The target was a metallopeptidase family protein from Microbacteriaceae. Its site comprised one face of a helix, a neighbouring strand with the loop leading into it, and a nearby basic patch.

Target sequence: MNTRRDLFEATVRASADYLVDLWPHELASLTIDVLPMPDQPEQVEGVARWRVVPSRMRVVLFRIPIERMSRLHRDDDWHRRLMVESCVFRAVGELIGKDPWELAPDRFRHG

Starting antibody Fv: VH: EVQLVESGGGLIQPGGSLRLSCVVSGFLVSLQGISWIRQAPGKGLEWVSVIVLSGKTNYADSVKGRFTISRDSSQNTLYLQMNSLRAEDTAVYYCARGQNDFDAWGQGTLVTVSS VL: DIQMTQSPSPLSASVGDRVTITCQASQDISNDLNWYQQKPGKAPKLLIHDATTLQAGVPSRFSGSGSGTDFTFTISSLQPEDIATYYCQQSKTLPLTFGGGTKVEIK

Modelled complex:
């Protein structure tokens, strides 16, 4: 397997596990897709990093746009993990109508 | 793209055990609901079991206590352990992505339970 | 358990005909109903989810309608490649249950 892709996927899973432990009722039906890029040009509203489908409790993460964002800051494993985690938190927050600090208070309180 | 490949089916006597495997590519088995659905020869579709992202499982009453769904994230593989098999368990077993609707399916693997 | 009753079964029609399949749930399932097409020897294929929403790549001649307990699947103009068995499936309550299927044949 691709080591960079494995790190991305592991971070997504760890972030999802953390949120499901905090919000077991709200996220009971959560699903997460990871795709390289948005597939449909007519569905693209710019360069999206994720899409939510509330009726399906589904988040779709777009790996390449998310990874590009980490390269604009600092491209090491720590910053890549933080960027991926932030995207998961923001996407799940959008899905269930919670701000990231509301969703994951311990992560944002200690900063 | 998305692909699910079932294996492990075969001929078994009543009371026997089999473990089915479903190797998945194109998505992460641990981040989605994934289910087993079966179809007896010449019959309709019957939902068997699901495992969801959180790891919670559910089963049809007809298999509860005898079948166990599980997954291995490192192998991107879904399993169905089938114990105490009965003639009425004879079916093609499909692995399918989903927990509500099933938008990707494997080709199925045949389980025949016969004396 | 929610019982799903499909009719007719079987169904014979000519190429170009409008084909209608009905599915009735034993209790209210809102719009939590899916339709599948299964060709002989193949796995089912999801065509419609949430009663009316077509899956990507599914031809527009396929449509679904209904809510509550009564649902309809329609092929506006039957094509030779539409020979298959069609299943409805409710997703409101576990255990998930399928209709008995409707085999569509060409006359």
């Amino acid at each position: 397997m691709n080591t960079r892709r494995d790190l991305f996927e592991a971070t997504v899973r760890a972030s999802a596990d953390y949120l499901v432990d905090l919000w077991p009722h709200e996220l009971a039906s959560l699903t997460i897709d990871v795709l390289p890029m948005p597939d449909q040009p007519e569905q693209v509203e710019g360069v999206a990093r994720w899409r939510v489908v509330p009726s399906r409790m589904r988040v779709v993460l777009f790996r390449i746009p998310i990874e590009r964002m980490s390269r604009l800051h600092r491209d090491d494993d720590w910053h890549r993990r933080l960027m991926v985690e932030s995207c998961v938190f923001r996407a799940v927050g959008e899905l269930i109508g919670k701000d990231p600090w509301e969703l994951a208070p311990d992560r944002f309180r200690h900063g | 793209e998305v692909q699910l490949v079932e294996s492990g089916g075969g001929l078994i006597q009543p009371g026997g055990s089999l473990r089915l495997s479903c190797v998945v590519s194109g998505f992460l088995v641990s981040l989605q609901g994934i289910s087993w659905i079966r179809q007896a020869p010449g019959k309709g579709l019957e939902w068997v079991s699901v495992i969801v992202l959180s790891g919670k499982t559910n089963y049809a009453d007809s298999v509860k206590g005898r079948f166990t769904i599980s997954r291995d994230s490192s192998q991107n593989t879904l399993y169905l352990q089938m114990n105490s098999l009965r003639a009425e368990d004879t079916a093609v077993y499909y692995c399918a992505r989903g927990q509500n609707d099933f938008d990707a399916w494997g080709q199925g693997t045949l389980v025949t339970v016969s004396s | 358990d929610i019982q799903m009753t499909q009719s007719p079964s079987p169904l014979s029609a000519s190429v170009g005909d409008r084909v209608t399949i009905t599915c009735q749930a034993s209790q209210d399932i809102s719009n939590d109903l899916n339709w599948y097409q299964q060709k002989p020897g193949k796995a089912p294929k999801l065509l419609i989810h949430d009663a009316t929403t077509l899956q990507a790549g599914v031809p527009s001649r396929f449509s679904g309608s209904g809510s509550g307990t009564d649902f309809t699947f329609t092929i506006s103009s039957l094509q030779p490649e539409d020979i298959a068995t069609y299943y409805c499936q409710q997703s409101k309550t576990l255990p998930l249950t399928f209709g008995g299927g409707t085999k569509v044949e060409i006359k």

All structures and effects on binding described here came from computation, with nothing measured experimentally. Residues are numbered sequentially along each chain, without an antibody numbering scheme.

In the starting model, heavy-chain Leu28 and Leu31 of CDR-H1 lay against the target helix, while heavy-chain Asp101 and light-chain Asp50 formed salt bridges with target Arg56. Each step modified the parent sequence, meaning the best design up to that point.

The first step, heavy-chain p.Leu28Ile + p.Arg97Leu, gave a variant predicted to bind far more weakly. In the parent, Leu28 rested against target Glu9, and Arg97 of CDR-H3 only grazed target Asp33. The variant could not be placed reliably on the target. Branching was altered at one position and a charge removed at the other, so neither substitution could be blamed alone.

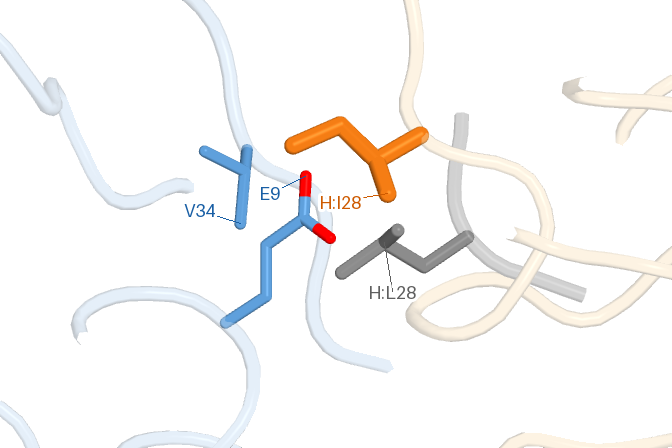
Heavy-chain p.Leu28Ile is shown with the old side chain in gray, the new one in orange, and target Glu9 and Val34 in blue. Dashes in these pictures mark polar contacts in a single prediction; the text follows the consensus of the predictions, so the two can differ.

With heavy-chain p.Leu31Ile, the Fv was predicted to bind much more weakly. Leu31 had contacted target Val12, Arg13 and Ile32, and its backbone was hydrogen-bonded to that of Ile32. No dependable complex emerged with isoleucine. The two residues are similarly hydrophobic, which suggested a problem of shape: isoleucine branches next to the backbone and may have crowded the pairing with the strand.

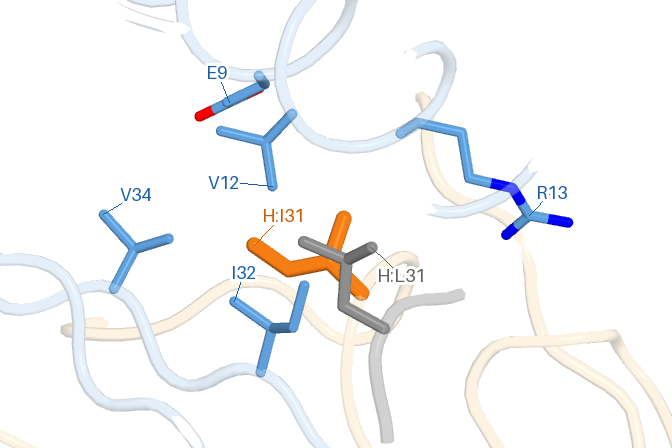
Heavy-chain p.Leu31Ile is shown with target Glu9, Val12, Arg13, Ile32 and Val34.

Light-chain p.Asp50Phe, in CDR-L2, was predicted to make the Fv bind far more weakly. The substitution removed a carboxylate paired with target Arg56, and the resulting binding geometry was uncertain. A bulky, neutral ring was apparently a poor replacement for a negative charge beside this arginine.

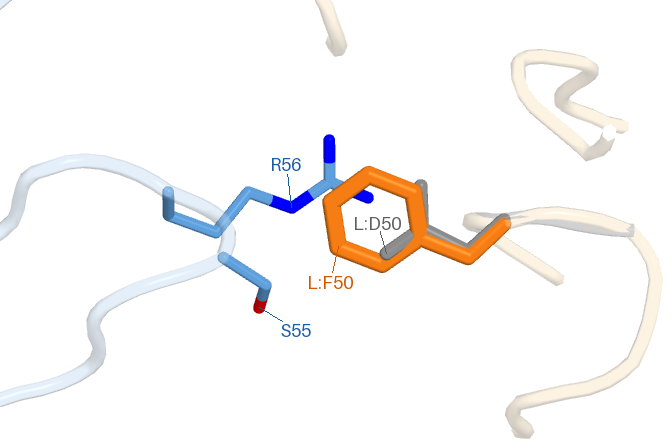
Light-chain p.Asp50Phe is overlaid on the parent's pose beside target Ser55 and Arg56.

Heavy-chain p.Leu31Tyr yielded a design predicted to bind more tightly, and it became the parent sequence. Tyrosine kept the backbone hydrogen bond to target Ile32. Where leucine had touched target Val12, Arg13 and Ile32, it lay against Ala16, Val20, Leu30, Thr31 and Ile32, and formed hydrogen bonds with the Asp17 side chain and the backbone of Ala16 and Asp17. A long aromatic side chain with a polar tip seemed well suited to spanning strand and helix.

The Fv also shifted. Heavy-chain Gly26 gained a backbone hydrogen bond with target Val34, and heavy-chain Phe27 and Leu28 met target Asp33 and Arg13, respectively. Heavy-chain Leu53 lost contact with target Leu30 and Ile32.

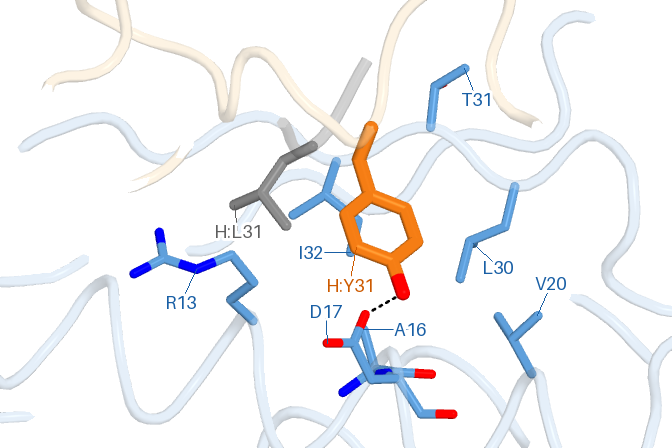
Heavy-chain p.Leu31Tyr is shown among target Arg13, Ala16, Asp17, Val20, Leu30, Thr31 and Ile32.

The heavy-chain p.Leu28Asp variant was predicted to bind far more weakly than this new parent. Leu28 now nestled among target Glu9, Val12, Arg13, Ile32 and Val34, with a backbone hydrogen bond to Ile32. Aspartate gave no trustworthy placement, plausibly because it put a charge against nonpolar side chains and near the like charge of Glu9.

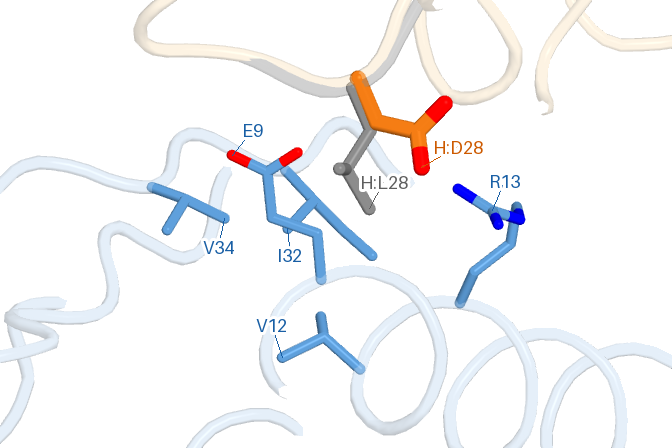
Heavy-chain p.Leu28Asp is overlaid on the parent's pose with target Glu9, Val12, Arg13, Ile32 and Val34.

At the same position, heavy-chain p.Leu28Tyr left the Fv predicted to bind much more weakly. Leucine's fit between helix and strand gave way to a complex too uncertain to interpret. The space around target Val12, Ile32 and Val34 probably could not accommodate the larger, rigid ring.

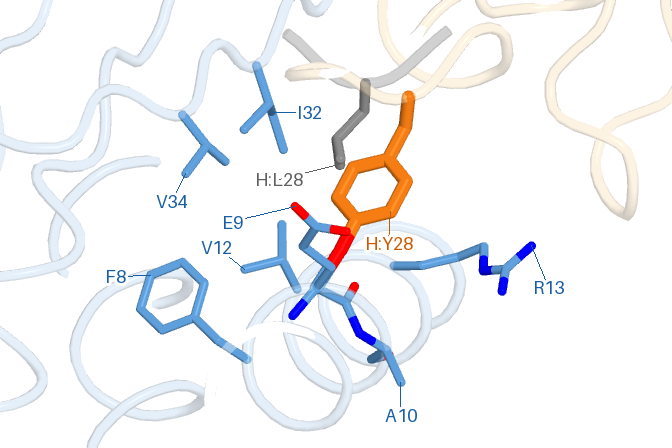
Heavy-chain p.Leu28Tyr appears with target residues including Glu9, Val12, Arg13, Ile32 and Val34.

The next step, heavy-chain p.Asp101Glu in CDR-H3, produced a variant predicted to bind more weakly. Both acids formed a salt bridge with target Arg56, so the contacts did not explain the difference. Glutamate's extra methylene may have made the geometry less favorable in this parent.

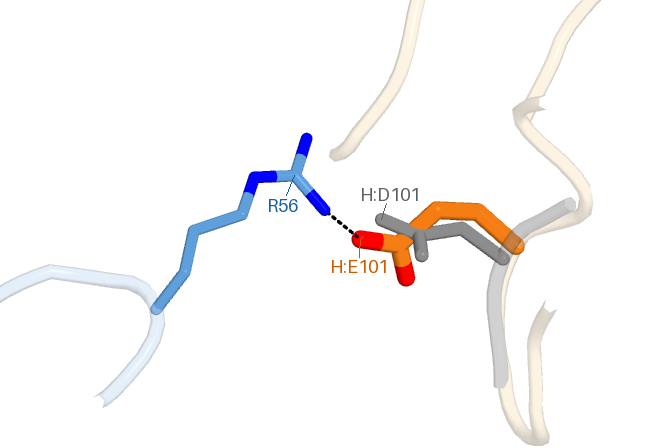
Heavy-chain p.Asp101Glu is shown beside target Arg56.

Carrying heavy-chain p.Asp101Glu + light-chain p.Thr53Ser, the Fv was predicted to bind far more weakly. Asp101 had paired with target Arg56, whereas Thr53 of CDR-L2 had no consistent contact with the target. The variant had no reliable pose. The drop exceeded that for the heavy-chain substitution alone, hinting at an indirect role for the threonine that the contacts did not reveal.

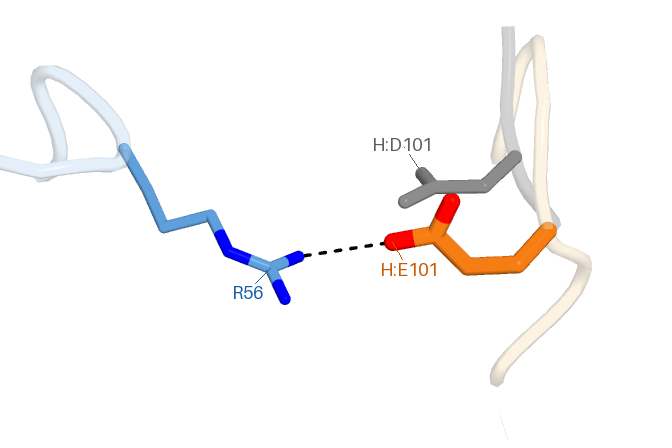
The heavy-chain p.Asp101Glu substitution of this pair is shown with target Arg56.

The combination heavy-chain p.Asp103Glu + light-chain p.Gln55Glu was predicted to bind more tightly, and both substitutions entered the parent sequence. In CDR-H3, Glu103 retained the aspartate's salt bridges with target Arg56 and Arg58. In CDR-L2, Glu55 turned glutamine's hydrogen bond with Arg56 into a salt bridge. Elsewhere, heavy-chain Gln32 lost its contact with target Thr31 and its hydrogen bond to Asp33. Added negative charge at the basic patch was a plausible source of the gain, although neither substitution was tested alone.

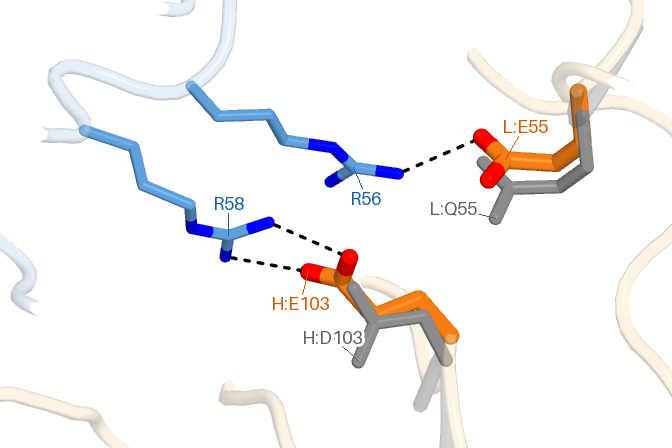
Heavy-chain p.Asp103Glu + light-chain p.Gln55Glu is shown with target Arg56 and Arg58.

When heavy-chain p.Asp101Glu was tried in this background, the variant was predicted to bind about as tightly as the parent sequence, which kept Asp101. The salt bridge with target Arg56 again persisted. The cost of the longer acid thus seemed to depend on its neighbours, though in neither background did it offer an advantage.

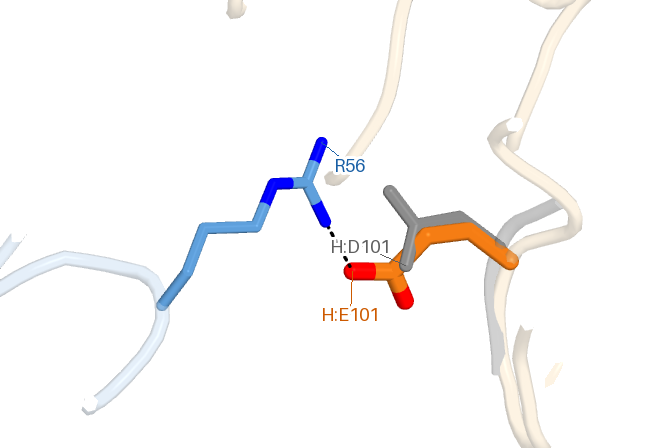
Heavy-chain p.Asp101Glu is drawn next to target Arg56.

Heavy-chain p.Glu103Val gave an Fv predicted to bind far more weakly. Glutamate had bridged target Arg56 and Arg58, while valine merely brushed Arg56. Heavy-chain Gln32 also lost a hydrogen bond to target Arg58. New packing of heavy-chain Tyr31 against target Asp17, and of Gln32 against target Thr31, evidently did not compensate. The result pointed to a need for negative charge at position 103.

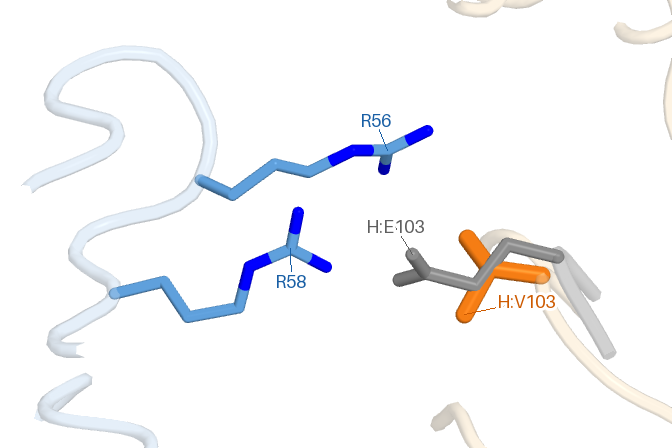
Heavy-chain p.Glu103Val is shown with target Arg56 and Arg58.

After heavy-chain p.Tyr31Gly, the design was predicted to bind much more weakly. Glycine removed the ring that lay against target Ala16, Val20 and Leu30 through Ile32, along with the hydroxyl available to Asp17, and no convincing pose remained. Glycine can still make backbone hydrogen bonds, so the likely causes were lost side-chain contacts and a more flexible loop.

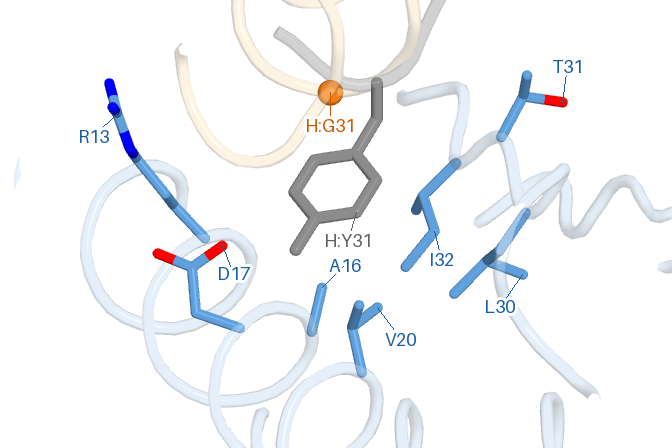
Heavy-chain p.Tyr31Gly appears among target Arg13, Ala16, Asp17, Val20, Leu30, Thr31 and Ile32.

The double substitution heavy-chain p.Gly26Ile + p.Leu53Tyr was predicted to make the Fv bind far more weakly. Gly26 had been hydrogen-bonded to the backbone of target Val34, whereas isoleucine leaned on Asp33 and Leu35. In CDR-H2, position 53 traded contact with target Ser29 for hydrogen bonds to Arg13 and Asp17.

The pose moved, with heavy-chain Phe27 leaving target Asp33 for Glu9 and Val12 and taking over the backbone bond to Val34. Heavy-chain Leu28 lost target Glu9 and Arg13. This displacement of CDR-H1 may have outweighed the new contacts, but it could not be assigned to either substitution.

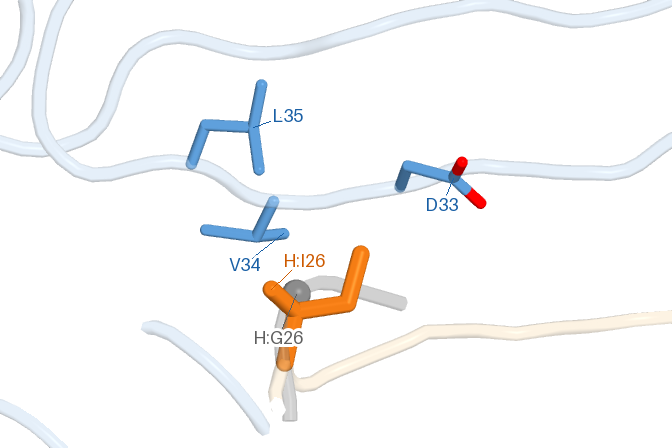
Heavy-chain p.Gly26Ile is shown beside target Asp33, Val34 and Leu35.

With heavy-chain p.Tyr31Val, the variant was predicted to bind far more weakly. It could not be positioned with confidence, and valine presumably lacked tyrosine's reach toward target Ala16, Asp17 and Val20. Like the isoleucine tried earlier, it also branches next to the backbone, a shape this position appeared to tolerate poorly.

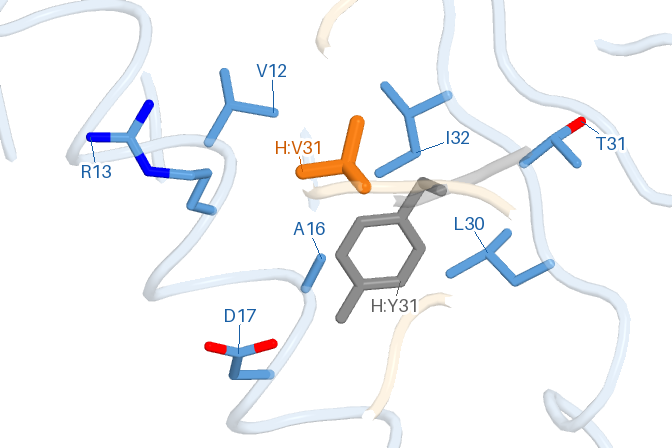
Heavy-chain p.Tyr31Val is shown with target Val12, Arg13, Ala16, Asp17, Leu30, Thr31 and Ile32.

Repeated on the current parent sequence, heavy-chain p.Leu28Asp again gave a design predicted to bind much more weakly. This time a shifted pose emerged, in which aspartate held none of leucine's contacts and made no lasting ones of its own. Heavy-chain Tyr31 moved from target Ala16 toward Glu9 and Arg13, and heavy-chain Gly26 and Phe27 let go of target Val34 and Asp33. Leu28 therefore seemed to hold the whole loop in register.

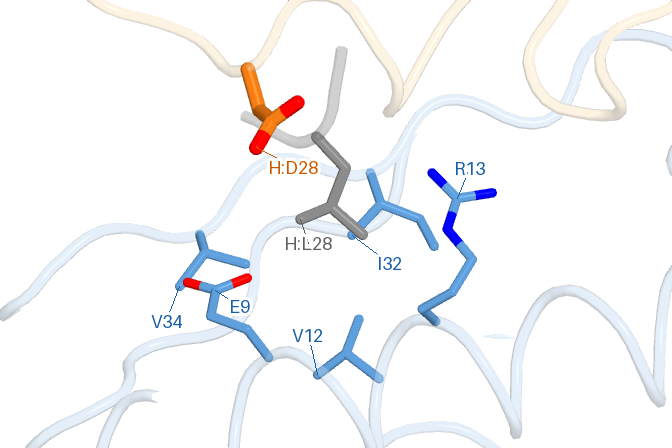
Heavy-chain p.Leu28Asp is drawn with target Glu9, Val12, Arg13, Ile32 and Val34.

Heavy-chain p.Gln32Thr, in CDR-H1, produced an Fv predicted to bind more tightly, and the substitution was kept. Glutamine had formed a hydrogen bond with target Arg58, whereas threonine made only glancing contact with target Thr31. These contacts did not account for the gain, although a shorter side chain might have let the loop settle more easily.

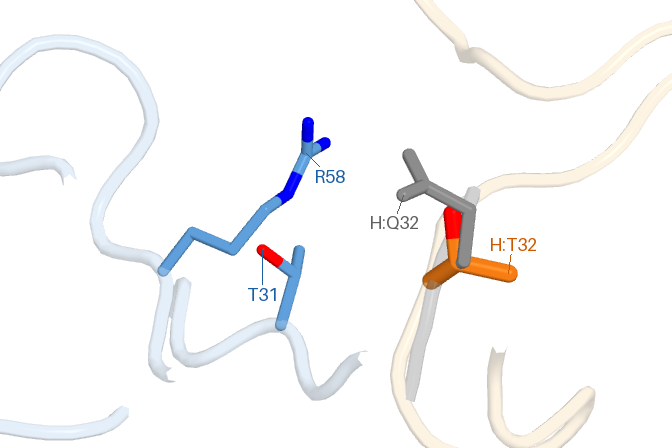
Heavy-chain p.Gln32Thr is shown with target Thr31 and Arg58.

The best design overall carried heavy-chain p.Leu31Tyr + p.Gln32Thr + p.Asp103Glu and light-chain p.Gln55Glu. It was predicted to bind far more tightly than the starting Fv, and its interface was modelled with confidence.

Final sequence: VH: EVQLVESGGGLIQPGGSLRLSCVVSGFLVSYTGISWIRQAPGKGLEWVSVIVLSGKTNYADSVKGRFTISRDSSQNTLYLQMNSLRAEDTAVYYCARGQNDFEAWGQGTLVTVSS VL: DIQMTQSPSPLSASVGDRVTITCQASQDISNDLNWYQQKPGKAPKLLIHDATTLEAGVPSRFSGSGSGTDFTFTISSLQPEDIATYYCQQSKTLPLTFGGGTKVEIK

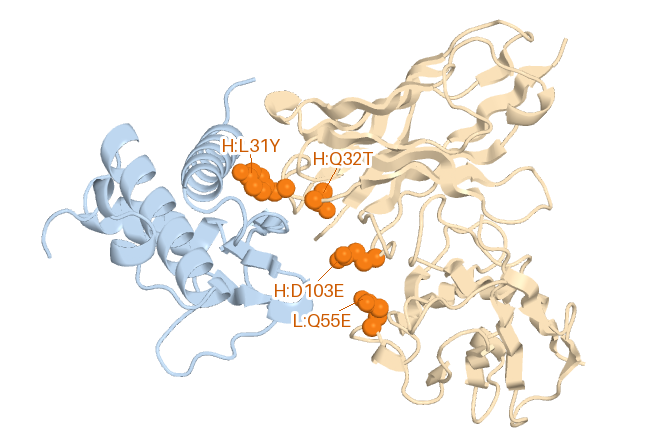
The whole final complex is shown with the target in pale blue, the Fv in pale orange, and the side chains that differ from the start as orange spheres.

The predictions favored a binder that laid CDR-H1 along the target strand, with backbone hydrogen bonds from heavy-chain Gly26 to target Val34 and from heavy-chain Leu28 and Tyr31 to target Ile32. Heavy-chain position 28 did best with leucine, a medium-sized hydrophobic side chain seated against target Val12, Ile32 and Val34. Heavy-chain position 31 did best with tyrosine, which packed between helix and strand and reached target Asp17. Beside it, threonine was preferred to glutamine at position 32.

At the basic patch, the predictions favored a cluster of acids: heavy-chain Asp101 and light-chain Glu55 facing target Arg56, and heavy-chain Glu103 spanning target Arg56 and Arg58. They disfavored hydrophobic replacements for the acids at heavy-chain 103 and light-chain 50, aspartate or tyrosine at heavy-chain 28, and glycine or β-branched residues at heavy-chain 31. Heavy-chain Gly26, Leu53 and Arg97, the last of which ended in a salt bridge with target Asp33, were changed only in paired substitutions, so the case for preserving each was suggestive but less direct.